Biochemist: The target is a CDI immunity protein domain-containing protein from Bacilli.

Target sequence: MKERIKENQLISESHFPVKIIFNEIENERFLDIIKVVCKGEGFGVEAGTCLFPNDLDAYDIAQGNGFVGVEFGLYSGEEVVITYNEFYFYLEIICKSYLIDFPEEKEIIKEKLEDYRELYSIK

Starting minibinder: SGRQLQRLRFKMGGVIYNMPEQYQAELYAIADALFAYAAEGRADEARVQLDKLEAVIRRVLREMPDPESQRVAQLLAHVVQDARAEVNKL

The predicted pose of the binder on its target:
């Protein structure tokens, strides 16, 4: 398994679900996952899920189930919601790691990272 | 809840990705129908899809003896159990 995020790169120890979920992404899925998260859409792996507010339908929002940020939840029960800025920090780490092995994908990853920055007003 | 159903939809998609490749298209189609029916509150139709998922899982367990296929199929069975519990709340 490729270690995309190291424990010492976490902003907080409570963010360990982010490390587990991103490190479980298969290389064959990686680009597809970058494309969806940069549109504010979540995904799942065996260990857990990444959930954006836009993944909830209007009924969930009306019932007060909405949230701000990005939820990472492990099926063992651990959960964290991180800010859009914190999520971007981890995006850069995992994309940098991926591009060591797949440098030909640099231009599309750069484009998707820009889409995310525009969507959530990063920087 | 819809938040729990969305988590289960994403979880199931992630597990199906690791199933033997020849079963993936069938499993994704059933899962898509399951969560579409669940989102509409159509519990009986959603339960039919859960039964179909279980049937495919039994085929994988019977036909794919390798340890990884056995492991992933059993994991998907647990996710199907969790999804059934949510559908039964509709």
């Amino acid at each position: 398994m490729k270690e995309r995020i190291k424990e010492n790169q976490l902003i907080s120890e409570s963010h360990f679900p982010v490390k587990i979920i991103f490190n479980e992404i298969e290389n064959e899925r990686f680009l597809d996952i970058i494309k969806v998260v940069c549109k504010g859409e979540g995904f799942g792996v065996e260990a857990g899920t990444c959930l954006f507010p836009n993944d909830l339908d209007a009924y969930d929002i009306a019932q007060g189930n909405g949230f701000v940020g990005v939820e990472f939840g492990l099926y063992s029960g651990e959960e964290v919601v991180i800010t859009y800025n914190e999520f971007y920090f981890y995006l850069e780490i995992i994309c940098k790691s991926y591009l060591i092995d797949f440098p030909e994908e640099k231009e599309i990853i750069k484009e998707k990272l820009e889409d995310y920055r525009e969507l959530y007003s990063i920087k | 809840s819809g938040r729990q159903l969305q988590r289960l939809r994403f979880k199931m998609g992630g597990v199906i990705y690791n199933m033997p490749e020849q079963y993936q298209a069938e499993l994704y189609a059933i899962a898509d129908a399951l969560f579409a029916y669940a989102a509409e509150g159509r519990a009986d139709e959603a339960r039919v899809q859960l039964d179909k998922l279980e049937a495919v899982i039994r085929r994988v367990l019977r036909e794919m003896p390798d340890p990884e296929s056995q492991r992933v199929a059993q994991l998907l069975a647990h996710v199907v159990q969790d999804a059934r519990a949510e559908v039964n709340k509709l």

Structural biologist: Every structure and outcome here comes from computational prediction, not from measurement.

Biochemist: The first mutant changes binder glutamine 6 to tryptophan, glycine 14 to arginine and valine 72 to arginine. Gln6 contacts the target's Leu51 and Asp55, while the other two graze its Glu46. What happens?

Structural biologist: It is predicted to be strongly deleterious. No reliable complex emerges. Three larger side chains may crowd the interface, but I can't single one out.

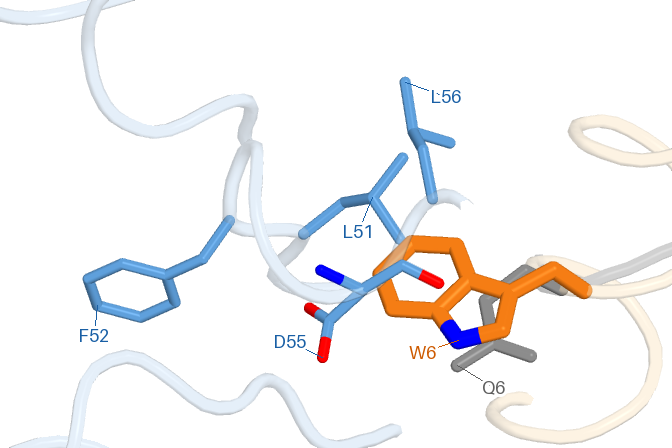
Glutamine 6 to tryptophan, overlaid on the baseline pose, with the old side chain gray, the new one orange, and target Leu51, Phe52, Asp55 and Leu56 blue. Throughout, dashed lines are the polar contacts of just the one model drawn; the discussion ignores those that don't recur across predictions.

Biochemist: What about glutamine 6 to glutamate with arginine 71 to alanine? Gln6 hydrogen-bonds to the target's Asp55 backbone, and Arg71 forms a salt bridge with its Glu46.

Structural biologist: Expect a much weaker binder, with no dependable pose. Both changes make the binder more negative beside acidic target residues, so either could contribute.

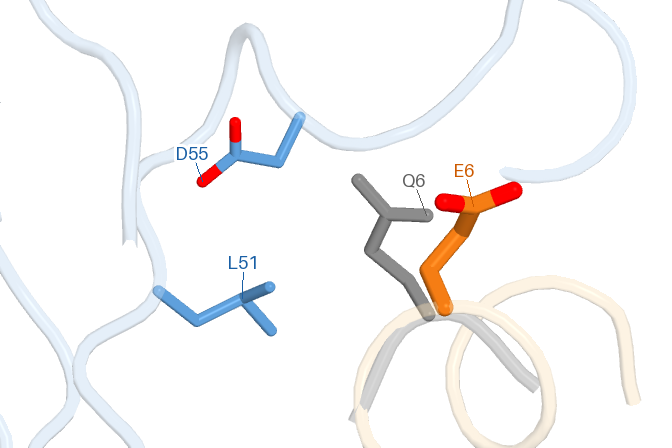
Glutamine 6 to glutamate, overlaid on the baseline pose near target Leu51 and Asp55.

Biochemist: And arginine 71 to histidine alone, at that same salt bridge?

Structural biologist: That is predicted to impair binding severely, again leaving the placement uncertain. Histidine is shorter and mostly uncharged, so the target's Glu46 probably needs arginine's reach and charge.

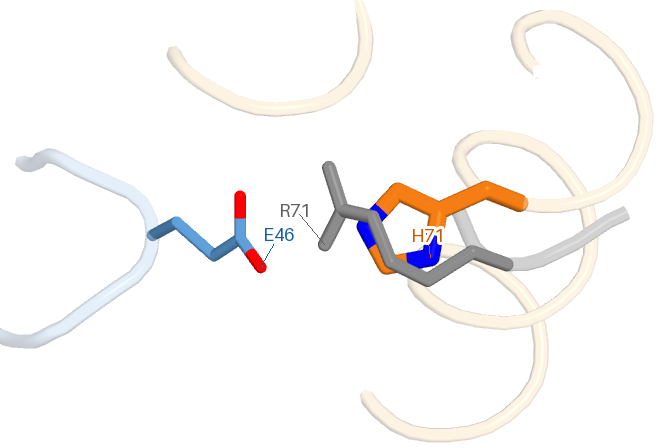
Arginine 71 to histidine, beside target Glu46.

Biochemist: Next is phenylalanine 10 to leucine, in the binder's first helix. The ring lies against the target's Gly42, Phe43, Thr49, Leu51 and Asp55.

Structural biologist: It is predicted to improve binding and becomes the baseline. Leucine keeps those contacts except Asp55, although a few others go, including binder Gly2's hydrogen bond to target Asp60. It may simply fit this largely nonpolar patch more comfortably.

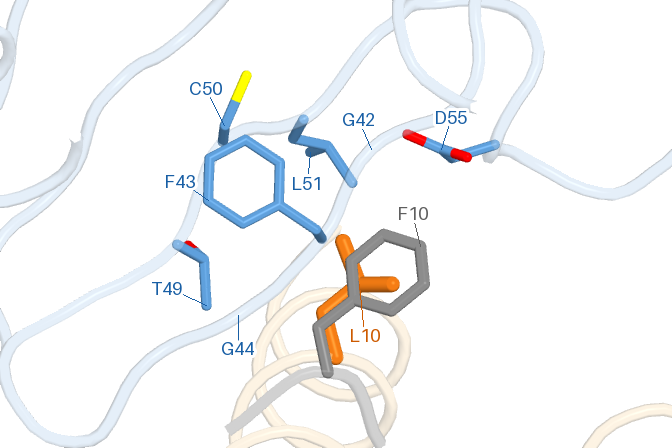
Phenylalanine 10 to leucine, among target Gly42, Phe43, Thr49, Leu51 and Asp55.

Biochemist: How about histidine 78 to arginine, in the fourth helix? His78 has no consistent contact with the target.

Structural biologist: The prediction is neutral, so the baseline stays. Arginine finds no lasting partner either, which suggests that extra positive charge does little unless it reaches something.

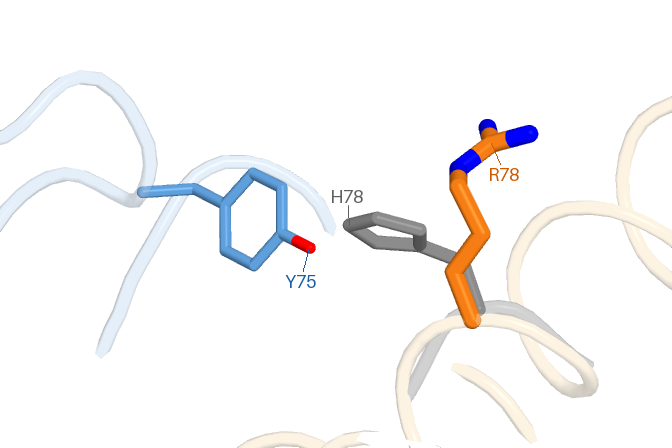
Histidine 78 to arginine, shown with target Tyr75.

Biochemist: Now arginine 3 to glutamine, leucine 10 to histidine and lysine 11 to methionine. Arg3 lies against the target's Leu51, Leu56 and Phe67 and bonds to its Glu71 and Asn65 backbone. Leu10 occupies its patch, and Lys11 contacts target Glu46 and Tyr75.

Structural biologist: Together they are predicted to be highly deleterious. Gln3 loses the target's Glu71, Asn65 and Phe67, and Met11 loses the hydrogen bond to its Glu46 backbone. His10 gains one to target Asp55. The lost salt bridge is a plausible cause, but it isn't isolated.

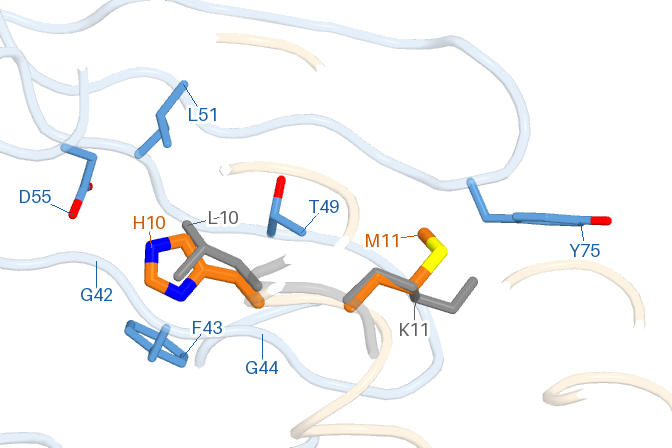
Leucine 10 to histidine and lysine 11 to methionine, near target Phe43, Thr49, Asp55 and Tyr75.

Biochemist: Suppose arginine 3 to glutamine comes with tyrosine 17 to arginine and asparagine 18 to serine. Besides Arg3's network, that involves Tyr17, resting on target Arg29, and Asn18, hydrogen-bonded to target Glu46.

Structural biologist: This mutant is expected to be a far weaker binder. It docks differently, with Gln3 disengaged and Arg17 bonding to the backbone of target Pro53, Asn54 and Leu56. Altering anchors at both ends of the helix may unseat it.

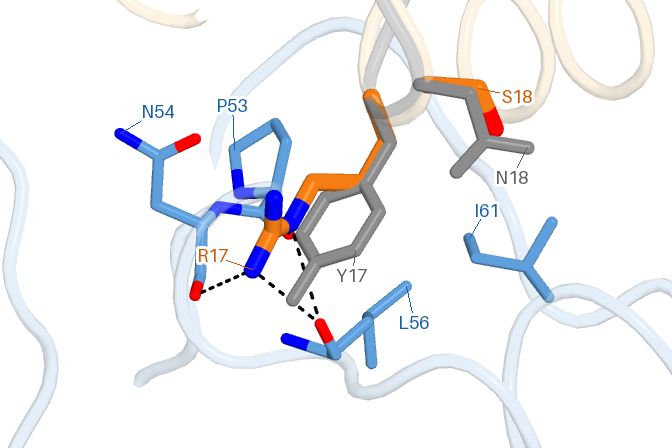
Tyrosine 17 to arginine and asparagine 18 to serine, with the old binder overlaid on the new pose near target Pro53, Asn54, Leu56 and Ile61.

Biochemist: What does arginine 9 to tyrosine do? Arg9 only brushes the target's Asp55.

Structural biologist: It is predicted to impair binding. Tyrosine makes no stable contact, and binder Leu10 loses target Leu51 while binder Gln6 gains it. The helix may settle a little differently.

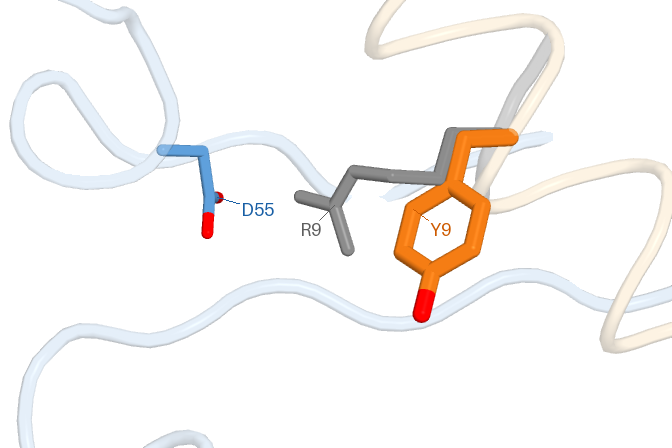
Arginine 9 to tyrosine, near target Asp55.

Biochemist: And valine 15 to phenylalanine? Val15 is just within reach of the target's Glu46.

Structural biologist: The predicted effect is strongly deleterious. The ring presses on Glu46, but binder Lys11 and Leu75 both lose their hold on that residue. The added bulk seems to displace useful neighbors.

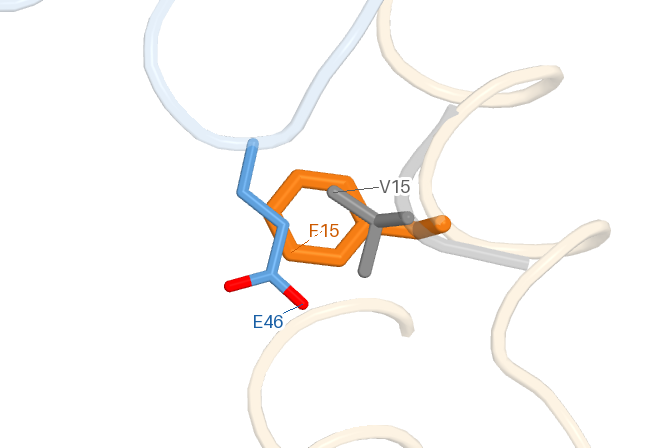
Valine 15 to phenylalanine, beside target Glu46.

Biochemist: Take leucine 8 to methionine with arginine 9 to lysine. The originals skim the target's Tyr75 and Asp55, respectively.

Structural biologist: Expect a weaker binder. Neither replacement holds a contact, and Leu10 again loses target Leu51. Lysine keeps the charge, so arginine's shape may matter, but Met8 could equally be responsible.

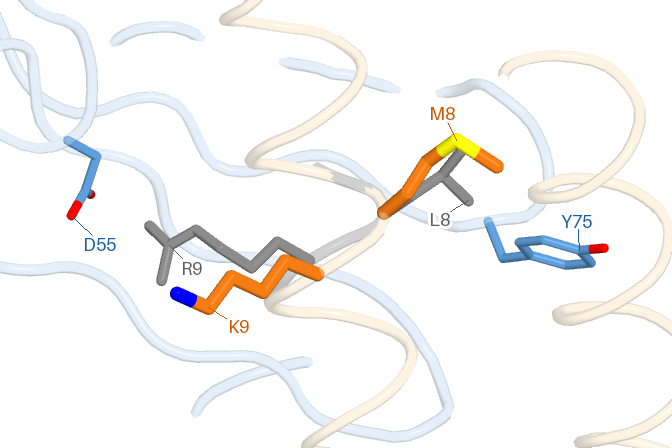
Arginine 9 to lysine and leucine 8 to methionine, with target Asp55 and Tyr75.

Biochemist: What about leucine 10 to valine, where Leu10 meets the target's Gly42, Phe43, Thr49 and Leu51?

Structural biologist: It is predicted to impair binding greatly, and no trustworthy pose remains. Valine is probably too short to fill the patch, and its branching near the backbone suits helices less well.

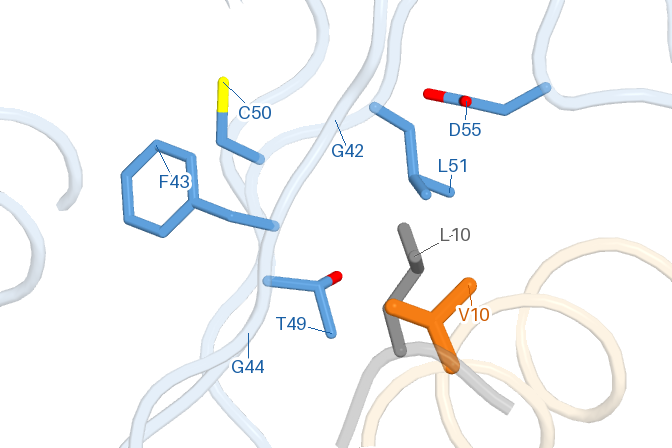
Leucine 10 to valine, among target Gly42, Phe43, Thr49 and Leu51.

Biochemist: Now leucine 10 to histidine, lysine 11 to tryptophan and tyrosine 17 to phenylalanine. Leu10 sits in that patch, Lys11 spans target Glu46 and Tyr75, and Tyr17 leans on target Arg29.

Structural biologist: The trio is predicted to be beneficial, and all three enter the baseline. His10 hydrogen-bonds to the target's Asp55 and, backbone to backbone, its Gly44. Trp11 keeps lysine's contacts, and Phe17 spreads across target Glu26, Glu28 and Arg29. Broader packing may help, though the credit can't be divided.

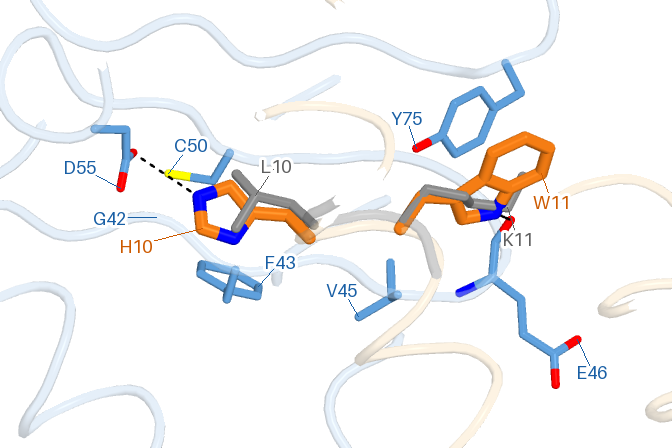
Leucine 10 to histidine and lysine 11 to tryptophan, near target Phe43, Glu46, Asp55 and Tyr75.

Biochemist: From there, glutamine 6 to arginine and tryptophan 11 to methionine? Gln6 touches the target's Asp55, and Trp11 its Glu46 and Tyr75.

Structural biologist: That pair is expected to give a much weaker binder. Arg6 gains a salt bridge to target Asp57, but Met11 lacks the hydrogen bond to the Glu46 backbone. Binder Arg9 also loses its bridge to target Asp55, and His10 its bond to target Gly44. Perhaps the helix shifts, so the new charge pair doesn't pay off.

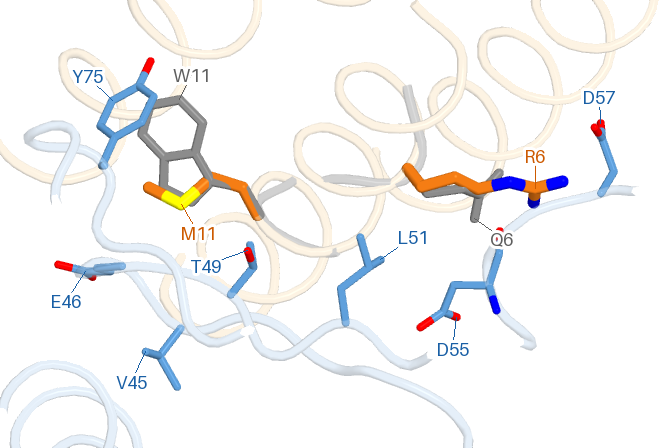
Tryptophan 11 to methionine and glutamine 6 to arginine, near target Glu46, Asp55, Asp57 and Tyr75.

Biochemist: And histidine 10 to leucine with tryptophan 11 to leucine? His10 bonds to the target's Gly44 and Asp55, and Trp11 to its Glu46 backbone.

Structural biologist: They are predicted to improve binding, giving a new baseline. Those hydrogen bonds go, but Leu10 regains target Leu51, and Leu11 nestles against target Glu46, Gly48 and Tyr75. Binder Leu75 and Val79 also reach Tyr75. Snug nonpolar packing apparently outweighs the lost bonds, so the Glu46 backbone bond looks dispensable.

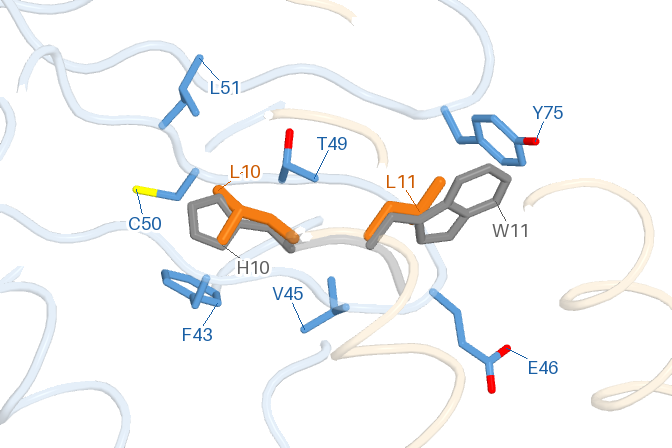
Histidine 10 to leucine and tryptophan 11 to leucine, among target Phe43, Glu46, Thr49, Leu51 and Tyr75.

Biochemist: What about arginine 3 to glutamate? From the loop before the first helix, Arg3 contacts the target's Leu51, Leu56, Asn65 and Phe67 and pairs with its Glu71.

Structural biologist: It is predicted to be severely deleterious, with no credible docking. Glutamate would face a like charge and offer less packing. Both mutants carrying glutamine here also fit a need for arginine.

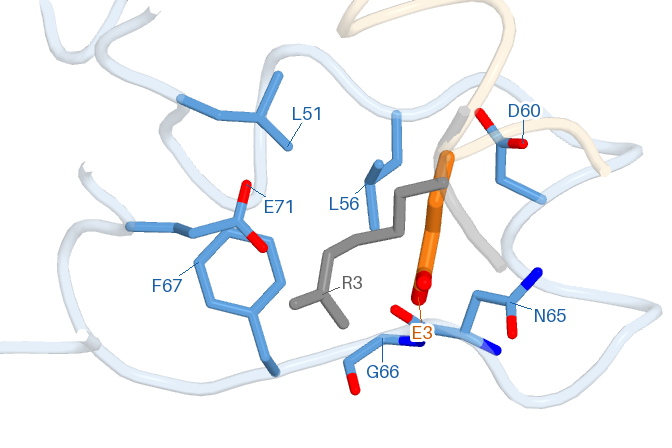
Arginine 3 to glutamate, overlaid on the baseline pose near target Leu51, Leu56, Asn65, Phe67 and Glu71.

Biochemist: Then glycine 14 to alanine? Gly14 makes glancing contact with the target's Arg29, Gly44 and Val45.

Structural biologist: Expect a weaker binder. The methyl meets Gly44 and Val45, while binder Gln6, Leu10 and Leu11 each lose a contact. Alanine normally favors helices, but here it probably props this one away from the target.

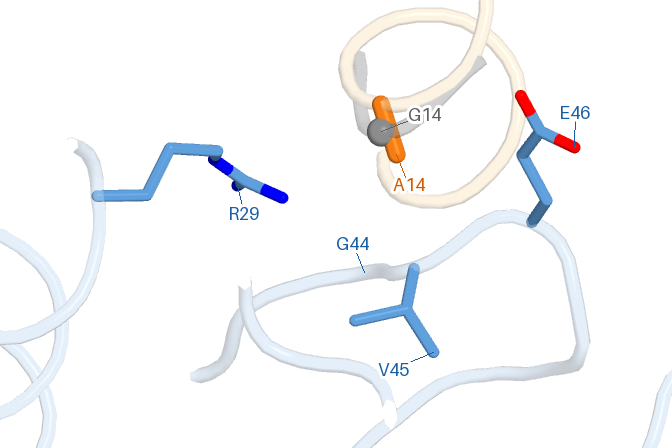
Glycine 14 to alanine, facing target Arg29, Gly44, Val45 and Glu46.

Biochemist: How does arginine 7 to phenylalanine fare? Arg7 forms salt bridges with the target's Glu71 and Glu79.

Structural biologist: It is predicted to be neutral, and the baseline keeps arginine. The ring settles on target Thr49, Gly73 and Tyr75, and that packing seems to compensate for the bridges.

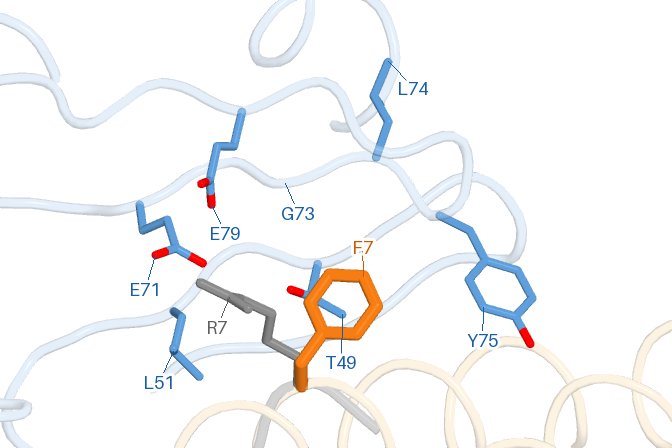
Arginine 7 to phenylalanine, near target Thr49, Glu71, Gly73, Tyr75 and Glu79.

Biochemist: Consider leucine 10 to valine with arginine 71 to serine. Leu10 fills the patch by target Phe43, and Arg71 pairs with target Glu46.

Structural biologist: The combination is predicted to impair binding drastically, and its pose is unresolved. That fits the earlier single changes at both positions, as the patch is probably underfilled and serine cannot make the salt bridge.

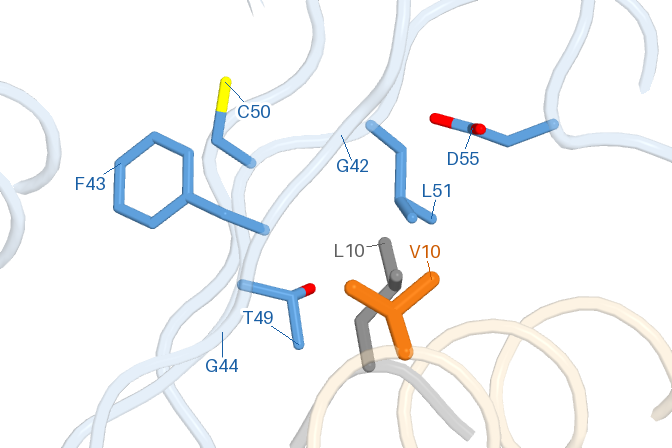
Leucine 10 to valine, facing target Gly42, Phe43, Thr49 and Leu51.

Biochemist: And glycine 14 to tyrosine, where Gly14 lightly meets the target's Arg29, Gly44 and Val45?

Structural biologist: It is expected to be a far weaker binder. Tyrosine lies against target Gly44, Val45 and Glu46. Some contacts appear elsewhere, but binder Val15 loses Glu46, and Phe17 and Asn18 lose target Glu26. Alongside alanine, this suggests that more bulk here costs more.

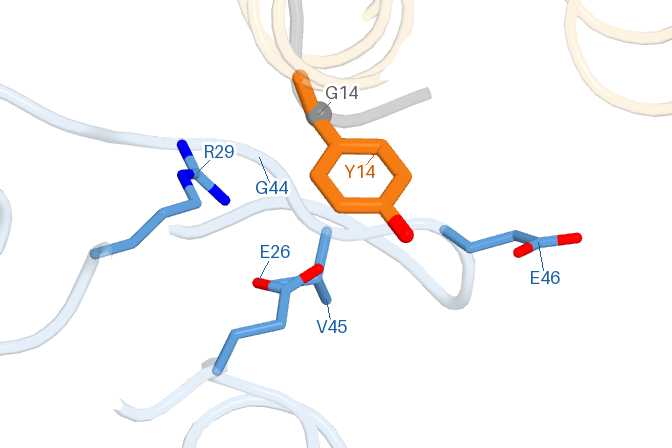
Glycine 14 to tyrosine, near target Glu26, Arg29, Gly44, Val45 and Glu46.

Biochemist: Which design comes out best overall?

Structural biologist: The one carrying phenylalanine 10 to leucine, lysine 11 to leucine and tyrosine 17 to phenylalanine. It has a confidently modelled interface and is expected to be a much stronger binder than the start.

Final sequence: SGRQLQRLRLLMGGVIFNMPEQYQAELYAIADALFAYAAEGRADEARVQLDKLEAVIRRVLREMPDPESQRVAQLLAHVVQDARAEVNKL

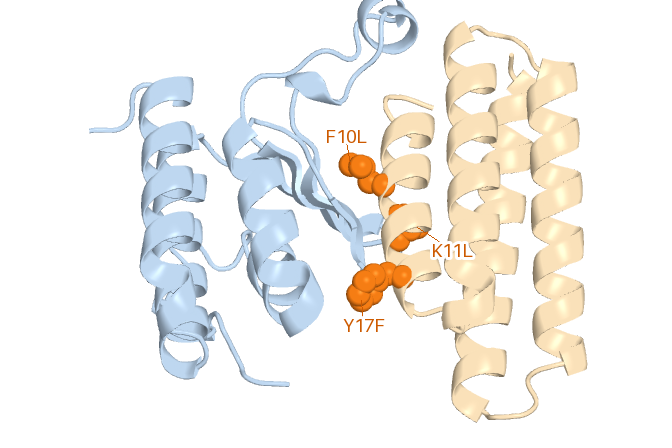
The final complex, with the target pale blue, the binder pale orange and side chains that differ from the start as orange spheres.

Biochemist: So what does this target want from a binder?

Structural biologist: The predictions favor a close-fitting first helix supported by well-placed arginines. Binder Arg3 pairs with target Glu71 and covers the nonpolar residues nearby, while binder Arg71 pairs with target Glu46. Position 7 accepts either arginine or phenylalanine.

In the middle, they favor leucine at 10 against the target's Phe43, Thr49 and Leu51, and glycine at 14 for a close approach. Leu11 by target Tyr75 and Phe17 by target Arg29 belong to the best design, though neither is assessed alone. Keeping Gln6, Arg9 and Asn18 is the cautious choice.

They disfavor removing the positive charge at 3 or 71, shrinking 10 to valine, adding any side chain at 14, and putting a bulky ring at 15. A new contact seems to help only when the surrounding ones stay well seated.